# Mutational analysis of a minibinder against a class II aldolase/adducin domain protein

The target is a class II aldolase/adducin N-terminal domain-containing protein from unclassified Chloroflexota.

Target sequence: MAICHCHPRTAIALSLSREEIVPIDNEGSYLLKKVPIIWEEFASGTPEMANKLANALQNYKIVMLRGHGSFATGQTLDEAFFWSSTLEEGCQIILAAKAINEPFLEYRKMSDSYTKW

Starting binder sequence: MRIIVYESLDSGDPLVVVRRPNDDGDDAEVAVIVIDPGGDATVPTYTLAELRRRYPNLELLRELVN

The two are predicted to dock like this:
Amino acid sequence: MAICHCHPRTAIALSLSREEIVPIDNEGSYLLKKVPIIWEEFASGTPEMANKLANALQNYKIVMLRGHGSFATGQTLDEAFFWSSTLEEGCQIILAAKAINEPFLEYRKMSDSYTKW
Amino acid sequence: MRIIVYESLDSGDPLVVVRRPNDDGDDAEVAVIVIDPGGDATVPTYTLAELRRRYPNLELLRELVN
């Protein structure tokens, strides 16, 4: 088991205005499904923050701390890093799609393997 | 996977420990999140033996299984 703590730039930016990141690209939708964003209104390094982080990591491969960075779990460090890379690429696609500002066409299957946006 | 929240009774720091459910030997590899009061985080990998040496007085707060 390994954990990757990273600072994915675009994911951090999106974390400032959302409660979760829902990937819109094929890989992010399939692999990550969604990414919760957590924060603690008190100082970091508290048992309450640790509990929120643990709860999120129980259900998701990668979690964002609002304005800070990501924590991803994997069987190896390479796998955990891959989740962080997948998130950042997905966030760049979200940013690009938002800049294009056109209605989406559905491309994903109607299955539990994908999270819809 | 098992996710365990500890608090160090020596430092007061919380730890999030991630490990395999059936890997209990001294050589078992565990991933740890240590968050300090300044909000910085470190993510060391230890063996269980190393974890016990570095944190001899952990209080179990919570255990989750996935």

All structures and binding effects described here are computed predictions, not experimental measurements.

## 1. G38E and A41F

In the starting binder, Gly38 lies in a loop without persistent target contact, and Ala41 on strand 4 rests against target Phe71. For the G38E/A41F variant, the predicted binding affinity improves. Phe41 retains target Phe71 and also reaches Leu65 and His68, whereas Glu38 forms no lasting contact. Elsewhere, binder Pro14 shifts from target Ala50 to Pro47, binder Ile35 picks up target Ala50, and binder Val43 loses target Phe71. The aromatic ring probably covers a largely nonpolar patch that a methyl group cannot span, although the mutations are not tested separately. This variant becomes the parent.

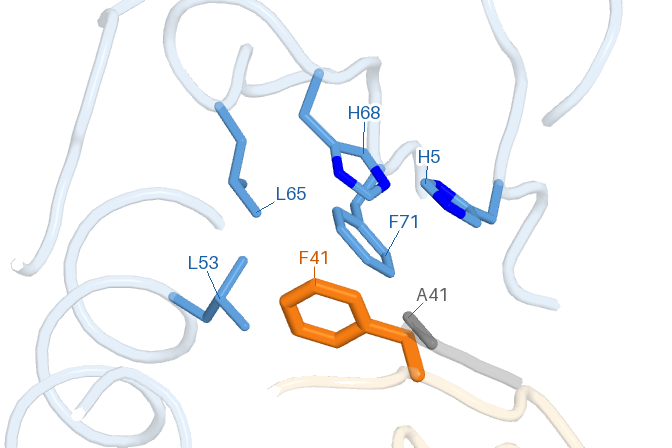
A41F near target His5, Leu53, Leu65, His68 and Phe71, with the old side chain in gray, the new one in orange and target residues in blue. The close-ups each come from a single predicted structure, whose polar contacts are dashed; the description keeps to bonds found in a majority of the models.

## 2. V32W

Binder Val32, on strand 3, only grazes target Ile3. The V32W variant's predicted affinity for the target decreases sharply. No reliable bound structure emerges, so contacts cannot explain the loss. The bulky indole may disturb the binder's fold or the seating of strand 3, whose flanking Ala31 and Ile33 both meet the target. The parent is retained.

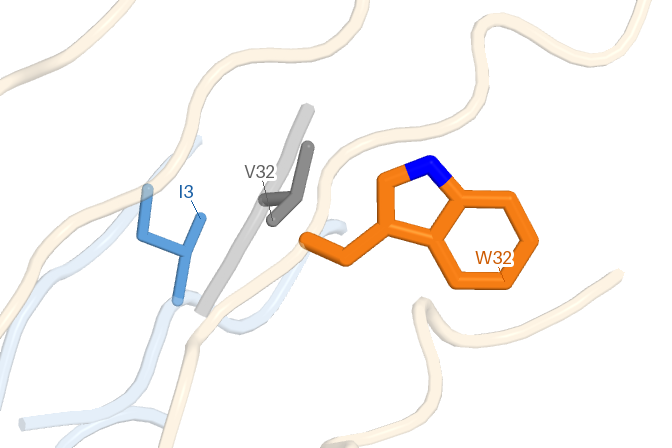
V32W shown with target Ile3.

## 3. F41T and R62K

The parent's Phe41 contacts target Leu65, His68 and Phe71, and its Arg62, on strand 6, hydrogen-bonds to target Asn55. Following F41T and R62K, the complex with the target is predicted to be less stable. Lys62 preserves the hydrogen bond, but Thr41 reaches only target Phe71, and several other contacts rearrange. The smaller, more polar threonine is the likelier cause, though a cost from lysine is not excluded. Neither mutation is kept.

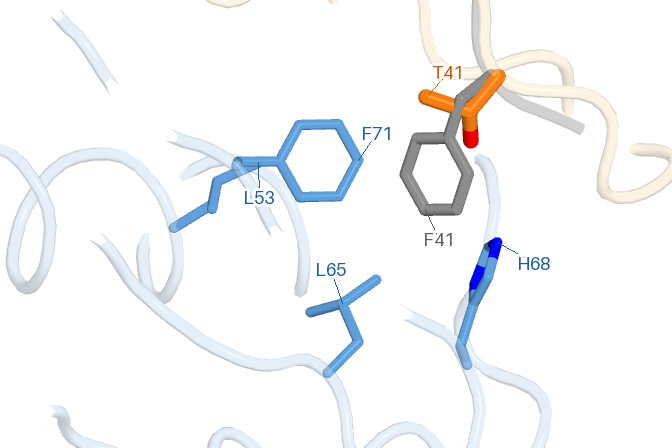
F41T shown with target Leu53, Leu65, His68 and Phe71.

## 4. V16T and L64T

Binder Val16 on strand 2 lies against target Ala50 and Ala54, and binder Leu64 on strand 6 against Ala54 and Gln58 of the same target helix. Consider V16T with L64T. Relative to the parent, the computed affinity of this binder for the target is greatly lowered. The model cannot place the variant with confidence. Hydroxyl groups are plausibly costly to bury against alanine side chains, which offer no hydrogen-bond partner, and L64T also shortens a packing side chain. The share of each is unknown, and the parent stands.

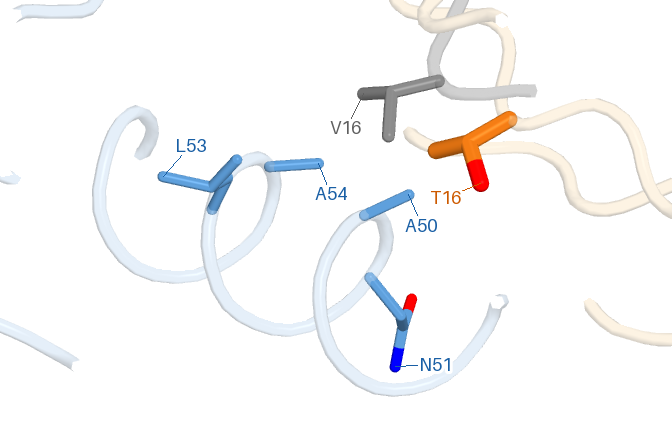
V16T shown with target Ala50, Asn51, Leu53 and Ala54.

## 5. F41I and L64M

These mutations replace binder Phe41, which covers target Leu65, His68 and Phe71, and binder Leu64, which meets target Ala54 and Gln58. For F41I with L64M, the model expects binding to fall. Met64 keeps the leucine's partners, while Ile41 retains target His68 and Phe71 but not Leu65. Among other shifts, the backbone hydrogen bond from binder Val65 to target Gln58 disappears. Isoleucine, β-branched like threonine, may fit position 41 poorly, but methionine could also contribute. The parent is unchanged.

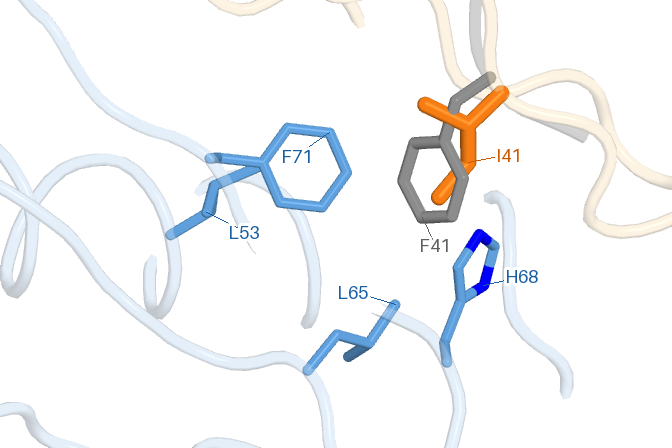
F41I shown with target Leu53, Leu65, His68 and Phe71.

## 6. P14I

Binder Pro14, on strand 2, sits against target Gly45, Thr46 and Pro47, where a loop enters a helix. For the P14I variant, the predicted binding affinity holds roughly steady. Ile14 brushes the same target residues and Ala50, while binder Val18 loses target Met1 and the backbone bond from binder Val65 to target Gln58 lapses. The site appears not to require proline, but isoleucine offers no closer fit and is not adopted.

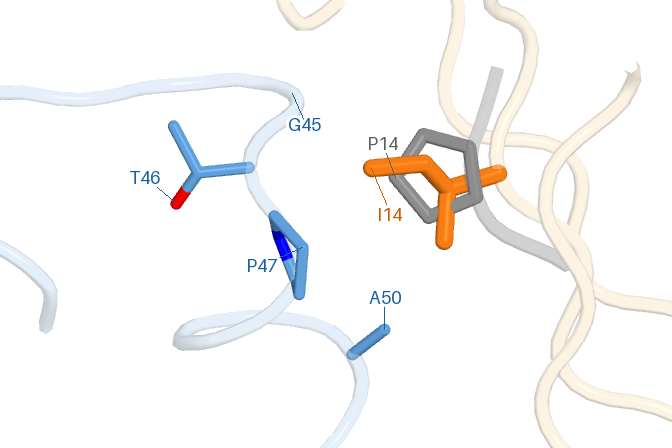
P14I shown with target Gly45, Thr46, Pro47 and Ala50.

## 7. E7F and E29D

Binder Glu7 on strand 1 and Glu29 on strand 3 make marginal contact with target Pro47 and Met1, respectively. The E7F/E29D variant's modelled affinity for the target is essentially maintained. Neither new side chain engages the target consistently, suggesting that both positions are peripheral and that an aromatic ring adds little without a surface to lie on. The parent is retained.

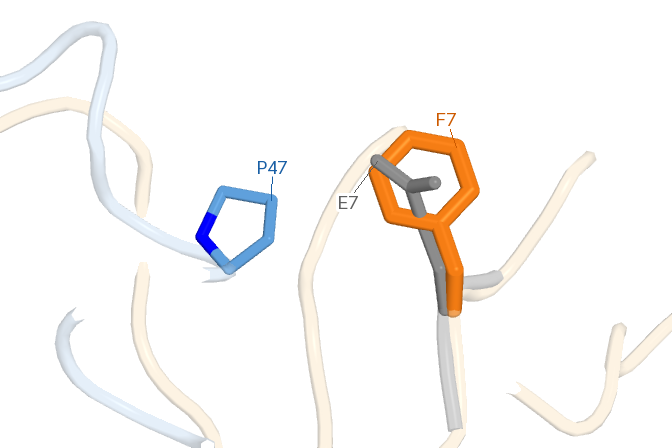
E7F shown with target Pro47.

## 8. V43M and L61M

Binder Val43, in a loop, contacts target Ile3 and His5, and binder Leu61 on strand 6 contacts target Pro47. Following V43M and L61M, the modelled complex is less stable. Met43 keeps target His5 but exchanges Ile3 for Phe71, and Met61 has no persistent partner. Flexible methionines may pack less snugly than the branched residues they replace, though either mutation could account for the decline. Both are discarded.

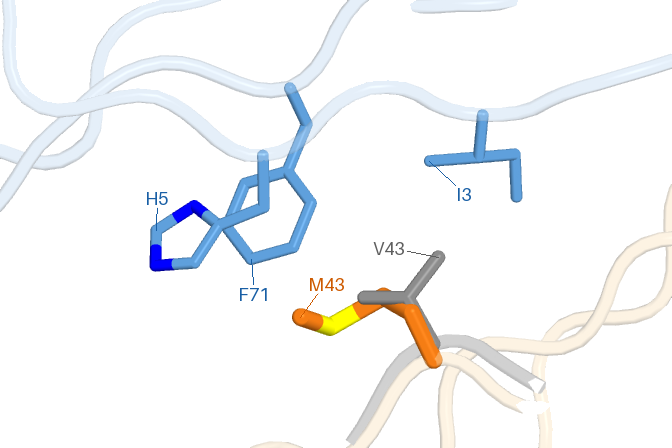
V43M shown with target Ile3, His5 and Phe71.

## 9. R19D and I35V

In the parent, Arg19 on strand 2 lightly touches target Met1, and Ile35 on strand 3 lies against target Met49 and Ala50. Consider R19D with I35V. Relative to the parent, the predicted affinity is lowered. Asp19 still grazes target Met1, but Val35 no longer holds onto the helix, and binder Val65 loses its backbone bond to target Gln58. Valine is probably too short to bridge the gap, although the charge reversal at position 19 may also matter. Neither mutation is carried forward.

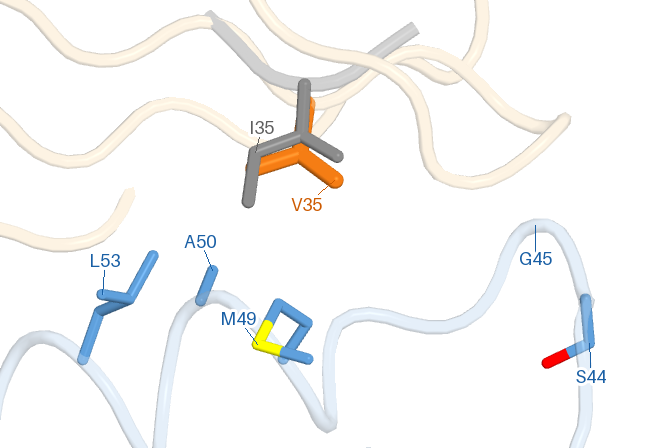
I35V shown with target Ser44, Gly45, Met49, Ala50 and Leu53.

## 10. L61A

This mutation trims binder Leu61, which contacts target Pro47, to a methyl side chain. For L61A, the model expects binding to fall. Ala61 makes no sustained target contact, and binder Pro14 gains target Ala50. Removing most of the side chain may cost coverage at the interface edge or support for the binder's own sheet. The parent keeps Leu61.

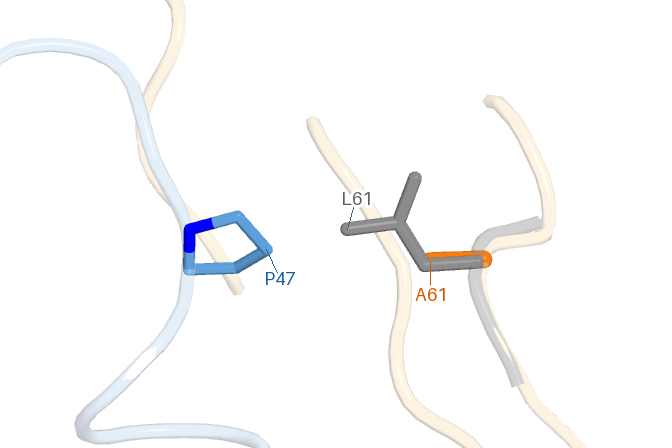
L61A shown with target Pro47.

## 11. R19M

Binder Arg19, in glancing contact with target Met1, is replaced by an uncharged residue. For the R19M variant, the computed binding affinity stays about level. Met19 touches target Met1 just as lightly, and the backbone bond from binder Val65 to target Gln58 is lost. Neither that bond nor the positive charge seems essential, although this does not show that aspartate is harmless here. The parent stands.

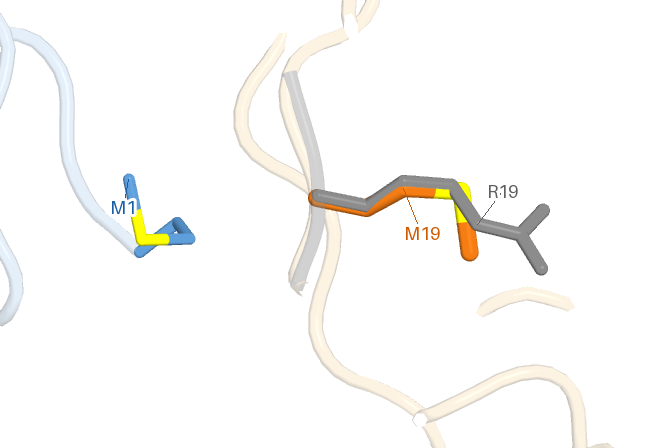
R19M shown with target Met1.

## 12. L61Q

Binder Leu61, adjoining target Pro47, is exchanged for a polar residue of similar size. The L61Q variant's predicted affinity for the target is approximately maintained. As with alanine, the Pro47 contact disappears and binder Pro14 gains target Ala50, so contacts do not explain the different outcomes. Side-chain bulk may matter more here than touching the proline. The mutation is not adopted.

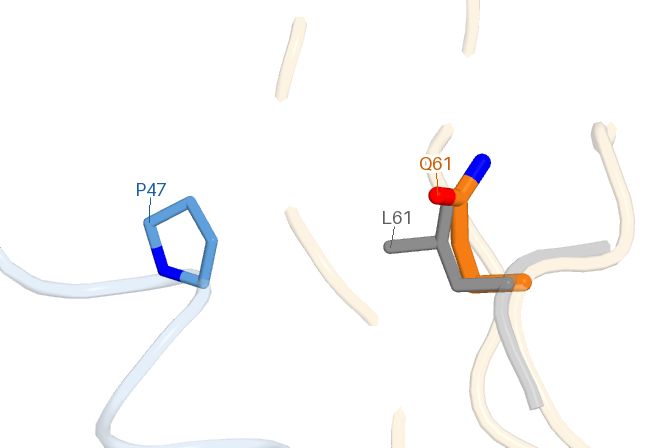
L61Q shown with target Pro47.

## 13. P37R and R62I

Binder Pro37, in a loop, skims target Gly45, and binder Arg62 hydrogen-bonds to target Asn55. Following P37R and R62I, the complex is predicted to be far less stable. Its binding geometry is too uncertain to interpret. An isoleucine side chain cannot hydrogen-bond, and removing proline may loosen the loop, so either or both could be responsible. The parent is retained.

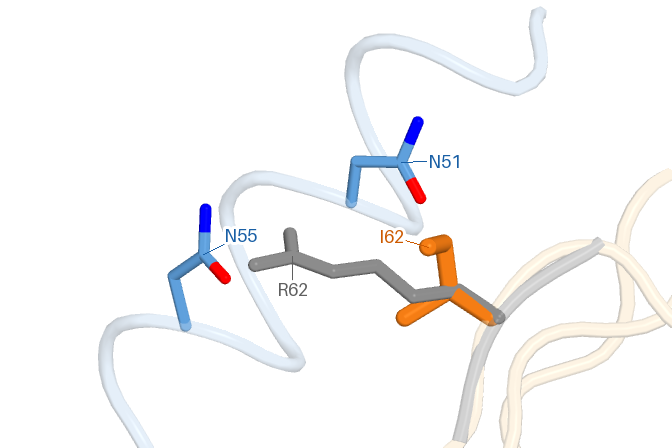
R62I shown with target Asn51 and Asn55, with the variant superimposed on the parent's pose.

## 14. D36L and F41L

Binder Asp36 on strand 3 has slight contact with target Gly45, while binder Phe41 meets target Leu65, His68 and Phe71. Consider D36L with F41L. Relative to the parent, the expected affinity is neither appreciably raised nor lowered. Leu36 only brushes target Ser44 and Gly45, and Leu41 keeps target His68 and Phe71 while trading Leu65 for His5. Leucine branches farther from the backbone than isoleucine or threonine and may therefore substitute better for phenylalanine, although compensation by Leu36 is possible. The parent is unchanged.

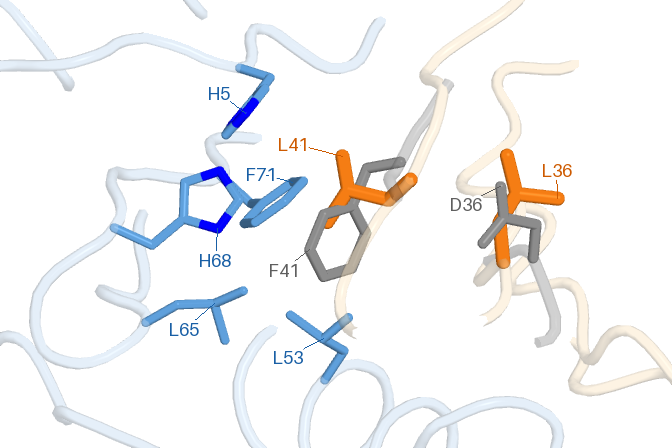
F41L and D36L shown with target His5, Leu53, Leu65, His68 and Phe71.

## 15. I33Q

Binder Ile33, on strand 3, nestles among target Ile3, Leu53 and Phe71. For I33Q, the model expects binding to fall steeply. No dependable bound arrangement is obtained. The probable reason is that a polar amide entering this hydrophobic cluster must shed water without gaining replacement hydrogen bonds. The parent keeps Ile33.

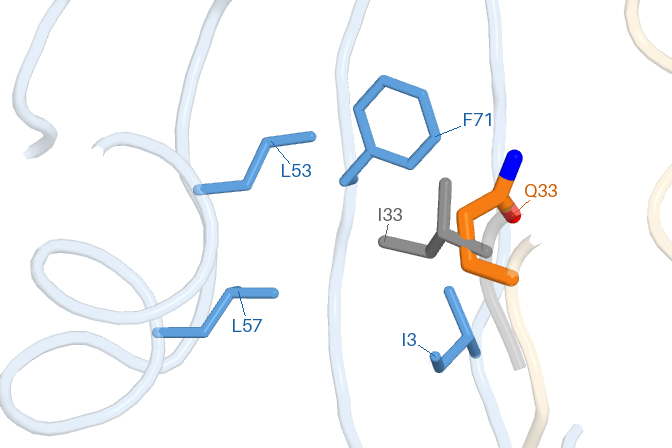
I33Q shown with target Ile3, Leu53, Leu57 and Phe71, with the variant superimposed on the parent's pose.

## 16. P14Y

Tyrosine replaces binder Pro14, which rests on target Gly45, Thr46 and Pro47. For the P14Y variant, the predicted binding affinity improves. Tyr14 engages the same target residues. Binder Val43 regains target Phe71, while binder Val18 and Leu61 lose target Met1 and Pro47, respectively. The contacts alone do not explain the gain, but a broad, flat ring may cover this loop-to-helix junction better than proline or isoleucine. The mutation is carried forward.

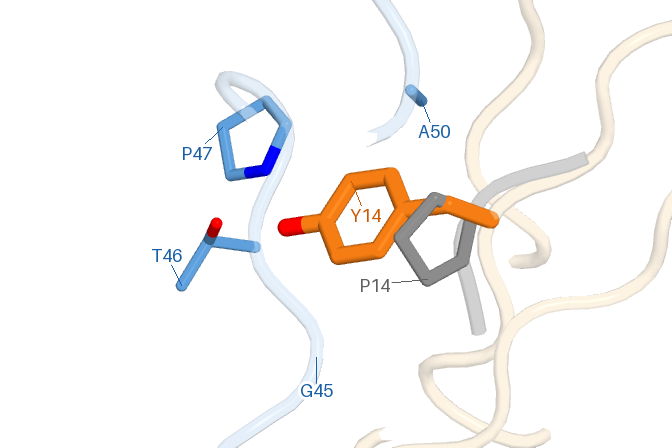
P14Y shown with target Gly45, Thr46, Pro47 and Ala50.

## Final design and target preferences

The best design combines P14Y, G38E and A41F. It is predicted to bind far better than the starting binder, and its interface is modelled with confidence.

Final binder sequence: MRIIVYESLDSGDYLVVVRRPNDDGDDAEVAVIVIDPEGDFTVPTYTLAELRRRYPNLELLRELVN

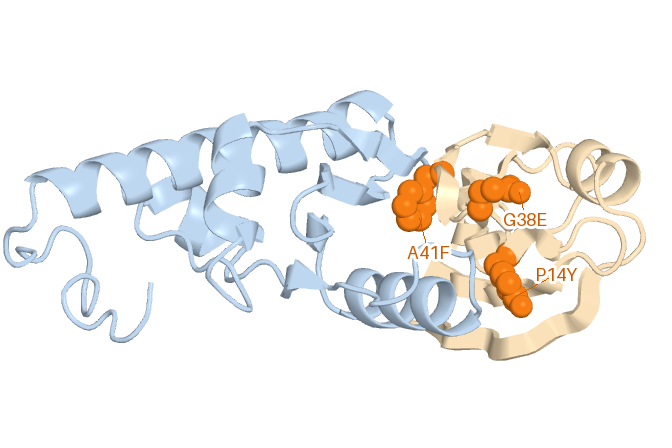
The whole final complex, with the target in pale blue, the binder in pale orange and side chains that differ from the start as orange spheres.

The predictions favor a binder sheet that presents a hydrophobic face to the target's strands and adjacent helix. Binder position 33 calls for a nonpolar residue such as isoleucine against target Ile3, Leu53 and Phe71. Position 41 appears to prefer a large hydrophobe without β-branching, phenylalanine or possibly leucine, beside target His68 and Phe71. At position 14, tyrosine is the best of the residues examined for covering target Gly45 to Pro47.

Evidence from paired mutations is less direct, but supports keeping binder Val16, Ile35 and Leu64 along the target helix and binder Val43 beside target Ile3 and His5. It also supports a hydrogen-bond donor at position 62 for target Asn55, and retaining binder Pro37, whose backbone hydrogen-bonds to that of target Gly45 in the final model.

The predictions disfavor polar residues within the hydrophobic face, tryptophan at binder position 32 and truncation to alanine at position 61. Peripheral binder positions 7, 19 and 29 offer no predicted gain from the substitutions examined.